# Exploring a minibinder's interface with an S9 family peptidase

The target was an S9 family peptidase from Christiangramia, and the sequence used may represent just one domain of it.

Target sequence: MKNPFSINFKIISEIRHGSAYNIANLIIEEDFPFQIKSNDSWQDKYSWSPNKDGLVLIKWDIKEAQPRFKIYTFDLKNEKLDISDQINGCCHKIKIRNDLTSNYEVYTLINEKEFGFKSGENKTGNNNG

Starting minibinder, 63 residues: MEPSWEQLQQMLMMVEAAMEEVEADPDMDPEQKRRDMEALGSQMRSVEIRMIAYILRELAKRQ

This is the structural model for those sequences.
Amino acid sequence: MKNPFSINFKIISEIRHGSAYNIANLIIEEDFPFQIKSNDSWQDKYSWSPNKDGLVLIKWDIKEAQPRFKIYTFDLKNEKLDISDQINGCCHKIKIRNDLTSNYEVYTLINEKEFGFKSGENKTGNNNG
Amino acid sequence: MEPSWEQLQQMLMMVEAAMEEVEADPDMDPEQKRRDMEALGSQMRSVEIRMIAYILRELAKRQ
């Protein structure tokens, strides 16, 4: 019913008021059982699974000049973190299911000359590390 | 080439002004207004993705 942890963001750069995409520091309780860098480039988006055993966070990739992100999937029940491969574009929407699969929508290049939305699915359960 | 930050800010202002004009028009057909706002929203997201790319590039230079 209630989320196990509060997820909050401190916006690092304001692009405009009400922007769909922001770069933020993560603010989360110190007793969160995973080792992550809160002072990093996070998107201000997250999702809890309905059973509250799964959490997804979205991290910007800052090594490239293009917007990219990775999906961080936290399995609170088994204390496992899965990090996806890089996904080009900006995460527009994301929802995690009880089986830790996430459905997402990304704003990205849809052909050689146009930006638009693509849907994707991120599966966990196999270590990709 | 890549737009400057100032050029991106100008593009943002132009899209915002257009959205305000559409939203404020009392005579526009409601379905046309919805479609115009959707198109402008798409333009806004295009500017925002370019602004995100700009910021990420600047952050990468400082690494």

The target site combined strand residues, including W60, C90, H92, Y107, F115 and F117, with loop residues, including I15, R16, S19 to I23, I62 and E64 to P67. All structures and outcomes here were computed, and none was tested experimentally.

Every substitution was made in the binder, and each design was compared with the reference, meaning the best design up to that point. The first reference was the starting sequence, which the prediction could not place reliably on the target.

## 1. R45Y

R45Y replaced an arginine in the binder's second helix that had no dependable contacts, since the starting pose was uncertain. The design ranked about level with the reference and was not kept. Y45 lay against target H92, Y107 and F117, plausible partners for an aromatic ring, but these contacts brought no clear advantage.

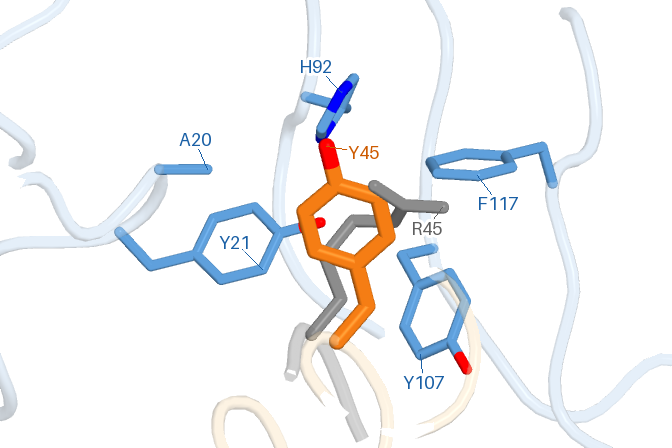
R45Y near target H92, Y107 and F117, with the old side chain in gray, the new one in orange and target residues in blue. The close-ups each come from a single predicted structure, whose polar contacts are dashed; some don't hold up in repeat predictions, and the text doesn't count them.

## 2. E48R

E48R reversed a charge in helix 2, where the glutamate likewise had no established partners. The design ranked lower, and its placement remained uncertain. Repulsion from target R16 was conceivable, but there was no trustworthy pose to support that explanation.

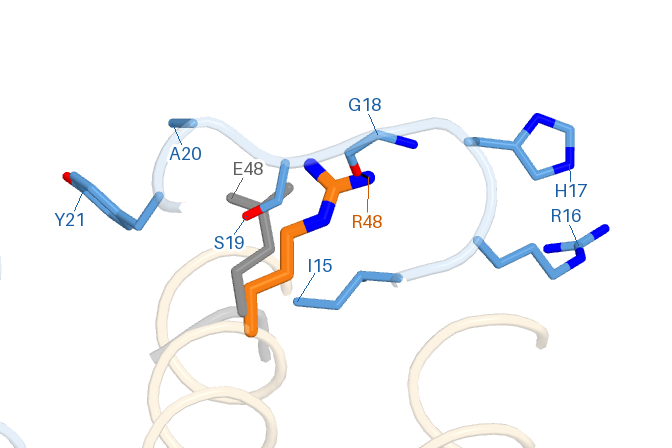
E48R with the target loop from I15 to Y21.

## 3. I49Y

I49Y exchanged a helix 2 isoleucine, also without defined contacts, for a larger aromatic residue. This was predicted to improve binding, and the design became the reference. The binder now had a definite pose, with Y49 nestled among target P67, C90, Y107 and F115. The broad ring probably anchored the helix by bridging these largely nonpolar side chains.

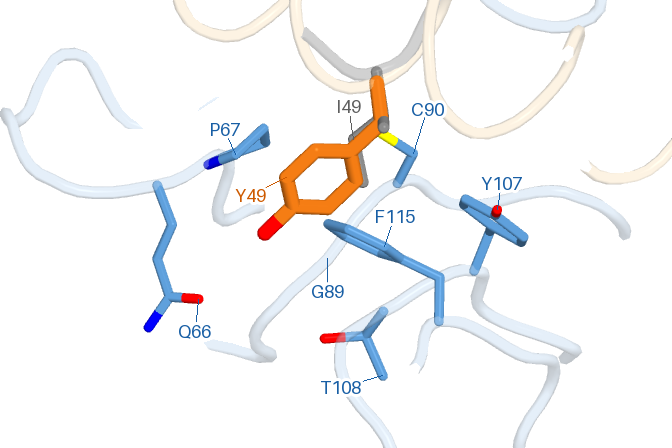
I49Y among target P67, C90, Y107 and F115.

## 4. W5F

W5F shrank a helix 1 tryptophan that only grazed target I15. Predicted affinity decreased, so the tryptophan stayed. F5 made no lasting contact with the target, and binder E48 lost its packing on target S19. So marginal a contact hardly explained the result, and the tryptophan may instead have helped position the binder's own helices.

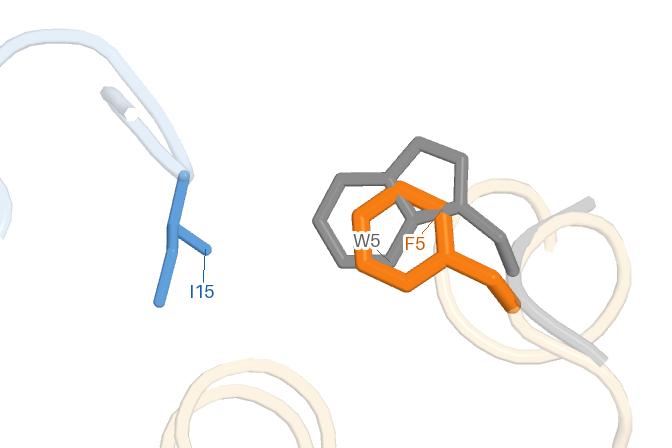
W5F beside target I15.

## 5. R45K

R45K kept the positive charge at a position where arginine now rested on target Y107 and F117. The modelled interaction got weaker, and the substitution was dropped. K45 touched the same two rings, while binder S46 gained contact with target F115 and binder E48 lost contact with target Y21. Charge alone evidently did not suffice. Arginine's flat end group may have suited the aromatic surface better than lysine's compact amine.

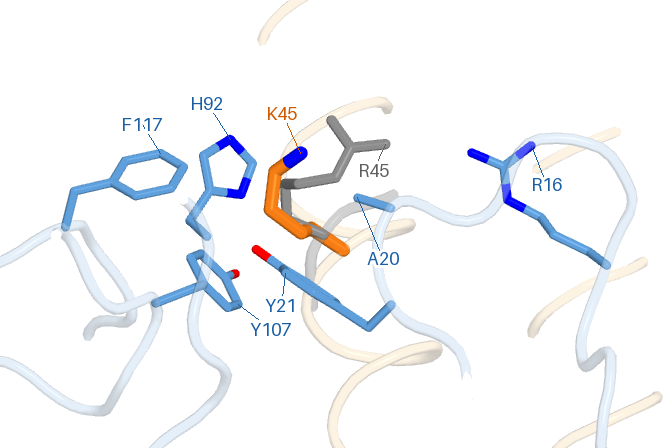
R45K with target R16, Y21, Y107 and F117.

## 6. R50F and A60S

R50F and A60S changed two helix 2 residues that barely reached the target, R50 at F115 and A60 at I62. Together they were predicted to boost binding, and both joined I49Y in the new reference. F50 packed against target F115 and S60 against target I62, although binder E48 lost contact with target I15. Pairing two phenylalanines offered an appealing explanation, but neither substitution was tested alone, so the credit could not be divided.

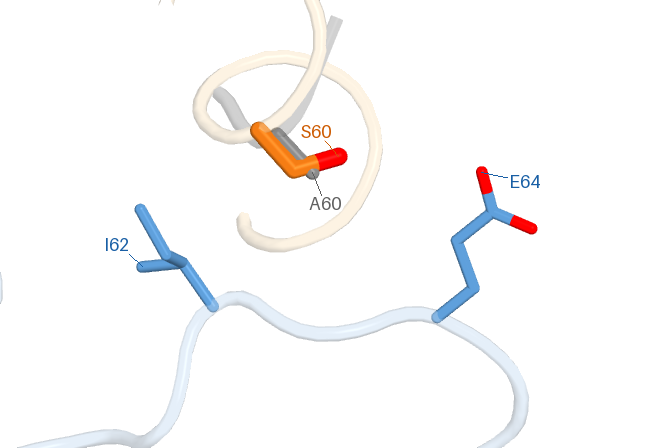
A60S near target I62 and E64.

## 7. L56R

L56R introduced a charge where a helix 2 leucine fitted against target I23, W60 and P67. The design ranked far lower and was discarded. The binder no longer had a reliable pose. Arginine was probably too long and too polar for this hydrophobic recess, where a charged group would give up its surrounding water for little in return.

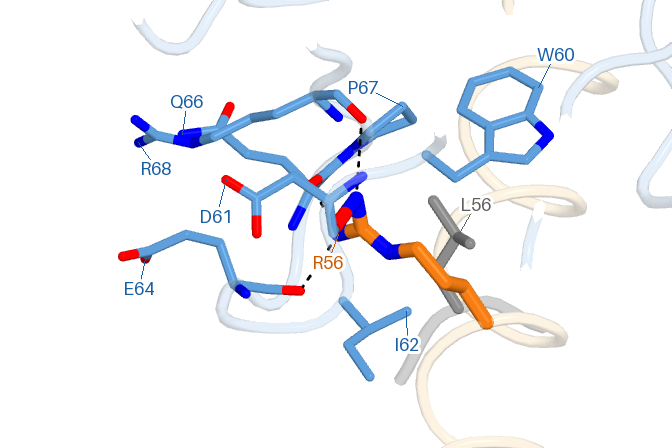
L56R with target W60, I62, E64 and P67.

## 8. F50D

F50D put a short, acidic side chain in place of the ring that leaned on target F115. This was predicted to impair binding, and F50 was retained. D50 had no stable target contact, though binder R57 gained one with target A65. The result suggested that nonpolar packing on F115 was useful, although a penalty for the new negative charge could also have contributed.

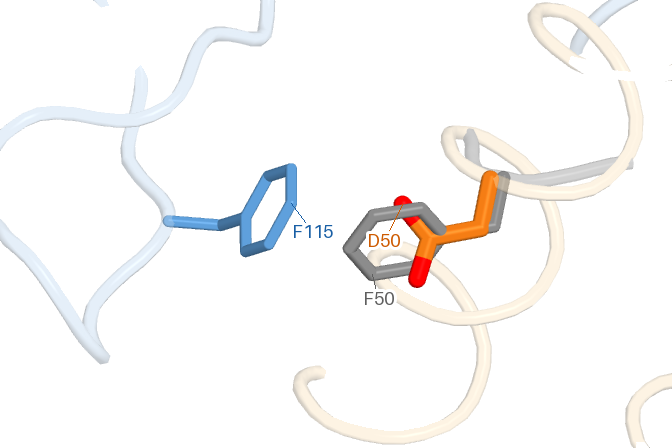
F50D beside target F115.

## 9. L12E and R57W

L12E altered a helix 1 leucine that packed on target R16, and R57W a helix 2 arginine that skimmed target E64 and A65. Predicted affinity was essentially unchanged, and neither was carried forward. E12 kept the packing and added a salt bridge to R16, which binder E48 also came to touch. W57 still only brushed E64 and A65. An exposed salt bridge often gains little because water competes for both charges, but the two substitutions might also have offset each other.

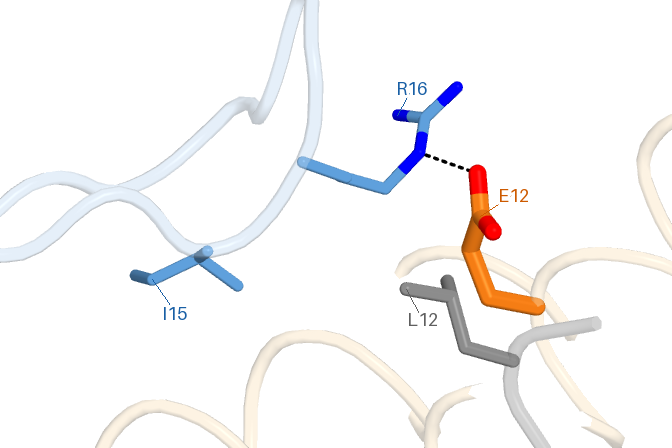
L12E near target I15 and R16.

## 10. Y49R

Y49R replaced the tyrosine seated among target P67, C90, Y107 and F115. The modelled interaction weakened, so Y49 remained. R49 reached all the same residues, but binder F50 lost its packing on target F115 and binder I52 on target C90, while binder R57 gained contact with target A65. A flexible, charged chain apparently could span this space without filling it as well as a rigid ring.

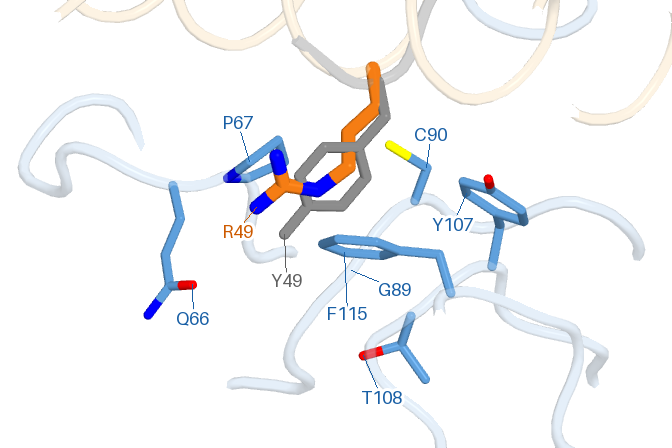
Y49R among target P67, C90, Y107 and F115.

## 11. A53F and L56F

A53F and L56F enlarged two residues a turn apart on helix 2. A53 had rested on target P67, and L56 on target I23, W60 and P67. Predicted affinity fell sharply, and the pair was rejected. With both rings present, the binder could not be placed with confidence. Since both side chains remained hydrophobic, crowding around P67 was the likely cause, though either substitution or both could have been responsible.

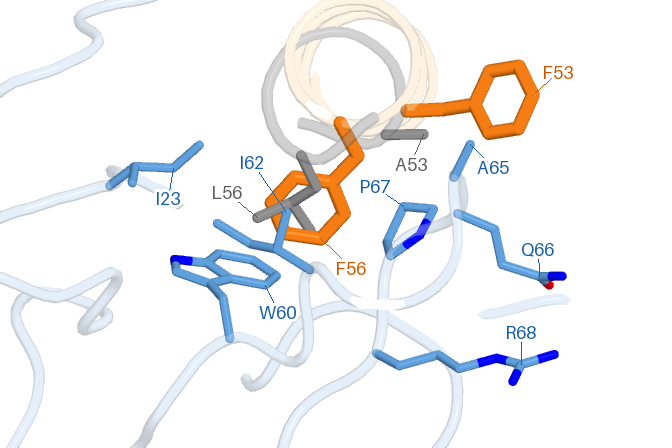
A53F and L56F with target I23, W60, I62 and P67.

## 12. L56Y

L56Y placed an aromatic ring at position 56 alone, where leucine contacted target I23, W60 and P67. This was predicted to diminish binding greatly, and the reference stood. Once again no dependable pose emerged. Arginine, tyrosine and, alongside A53F, phenylalanine had now all disrupted the model. Each is larger than leucine, which pointed to a tight limit on size and shape in this recess.

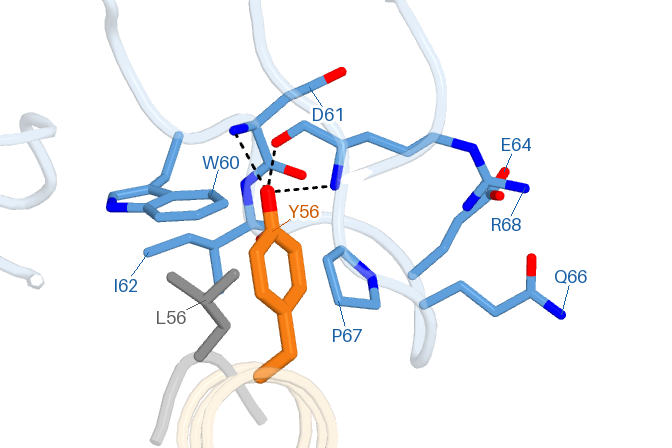
L56Y with target W60, I62, E64 and P67.

## 13. R45Q

R45Q neutralized an arginine that, in the current reference, packed on target A20 and Y107 and sat close to the like charge of target R16. The ranking hardly moved, and R45 was kept. Q45 hydrogen-bonded to target Y21 and lay against Y107 and F117. Binder R57 gained a hydrogen bond to the backbone of target A65, while binder I52 lost contact with target N22.

Position 45 thus seemed not to need a positive charge. Glutamine, tyrosine and arginine all end in flat groups, which lysine lacks, so shape may have mattered more. The tyrosine, however, had been tested only against the uncertain starting pose.

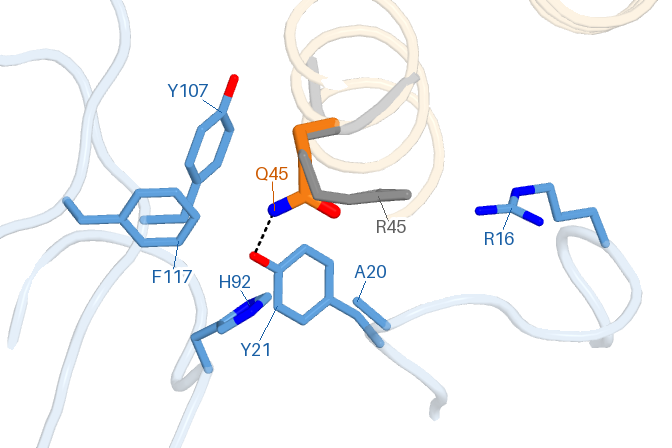
R45Q with target R16, A20, Y21, Y107 and F117.

## 14. S46Y

S46Y enlarged a helix 2 serine whose backbone hydrogen-bonded to target Y107. The modelled interaction got stronger, and this design took over as the reference. Y46 preserved the backbone bond and laid its ring against target F115, while binder R57 gained a hydrogen bond to the backbone of target A65. That R57 bond had also appeared with R45Q without a net benefit, so fuller coverage of F115, alongside binder Y49 and F50, was the likelier explanation.

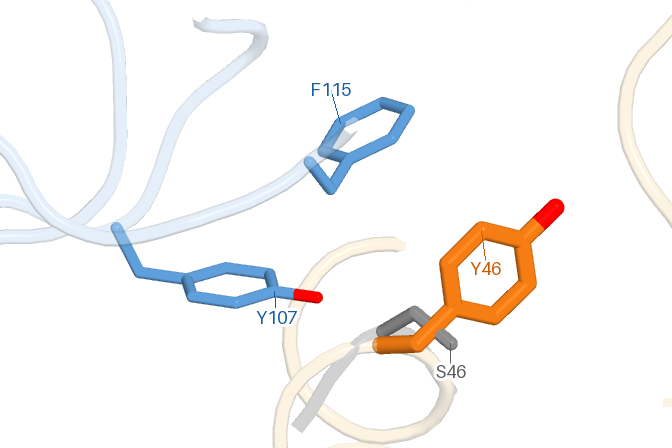
S46Y beside target Y107 and F115.

## 15. R45K and Y46S

R45K and Y46S changed adjacent residues. R45 had packed on target A20, Y21, Y107 and F117, close to R16, while Y46 had touched target F115 and bonded to Y107 through its backbone. The design ranked much lower, and both substitutions were set aside.

K45 kept only the Y107 and F117 contacts, whereas S46 still had both of the tyrosine's partners. Binder E48 gained packing on target I15 and R16 but lost its hydrogen bond to the backbone of A20. Binder Y49 also lost contact with target C90, and binder I52 with target N22. Lysine at 45 and serine at 46 had each been the poorer choice in earlier single comparisons, so both probably contributed.

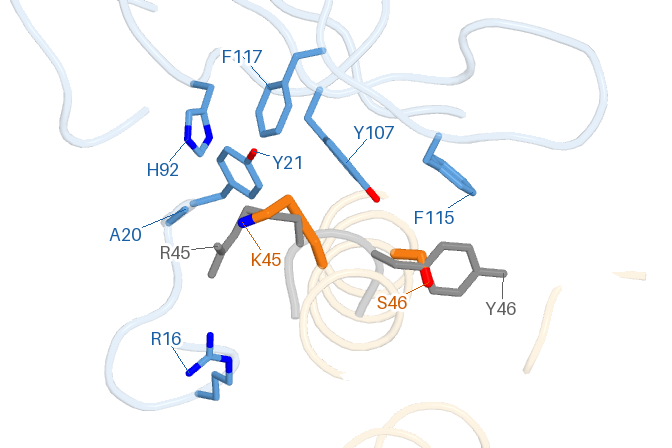
R45K and Y46S with target A20, Y21, Y107, F115 and F117.

## 16. I52V and E58N

I52V and E58N both lay in helix 2. I52 had contacted target I15, Y21, N22, I23, W60, P67 and C90, whereas E58 had no persistent target partner. The pair was predicted to impair binding and was not adopted. V52 reached only Y21 and W60, and N58 stayed clear of the target. Shortening so central a side chain probably left a gap, although an effect of E58N on the helix could not be excluded.

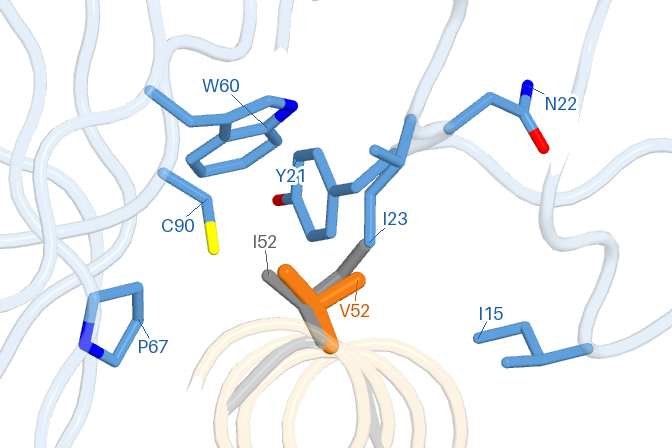
I52V among target I15, Y21, N22, I23, W60, P67 and C90.

## What the predictions favored

The best design overall was design 14, which carried S46Y, I49Y, R50F and A60S. It ranked far above the start and had a confidently modelled interface.

Final sequence: MEPSWEQLQQMLMMVEAAMEEVEADPDMDPEQKRRDMEALGSQMRYVEYFMIAYILRELSKRQ

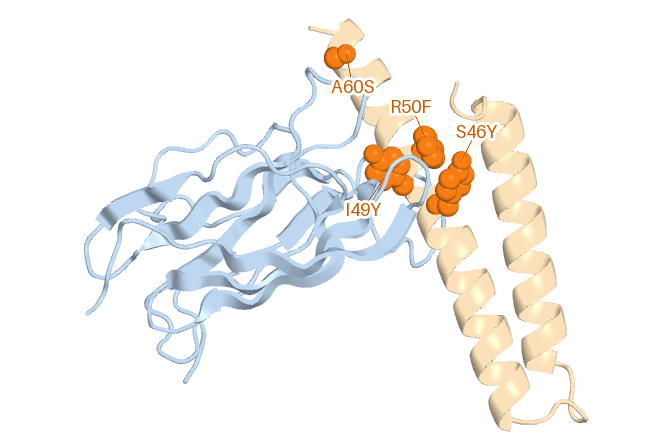
The whole final complex, with the target in pale blue, the binder in pale orange and the side chains that differ from the start as orange spheres.

The predictions favored a binder whose second helix carried most of the interface, with aromatic residues toward one end and compact hydrophobic residues further along. Tyrosine at binder position 49 bridged target P67, C90, Y107 and F115, while tyrosine at 46 and phenylalanine at 50 added to the cover on F115. Isoleucine at 52 and leucine at 56 fitted the surface around target I23, W60 and P67, with a small alanine at 53. Binder M51, I55 and L59 extended this packing across target I15 and I23, though they were never varied.

At the polar edge, glutamate at binder position 48 formed a salt bridge with target R16 and a hydrogen bond to the backbone of A20. Position 45 accepted arginine or glutamine, and tryptophan was preferred to phenylalanine at 5. The predictions argued against larger residues at 56, arginine at 48 or 49, aspartate at 50 and lysine at 45. Less certainly, because they were tested only in pairs, enlarging 53 and shortening 52 also looked best avoided.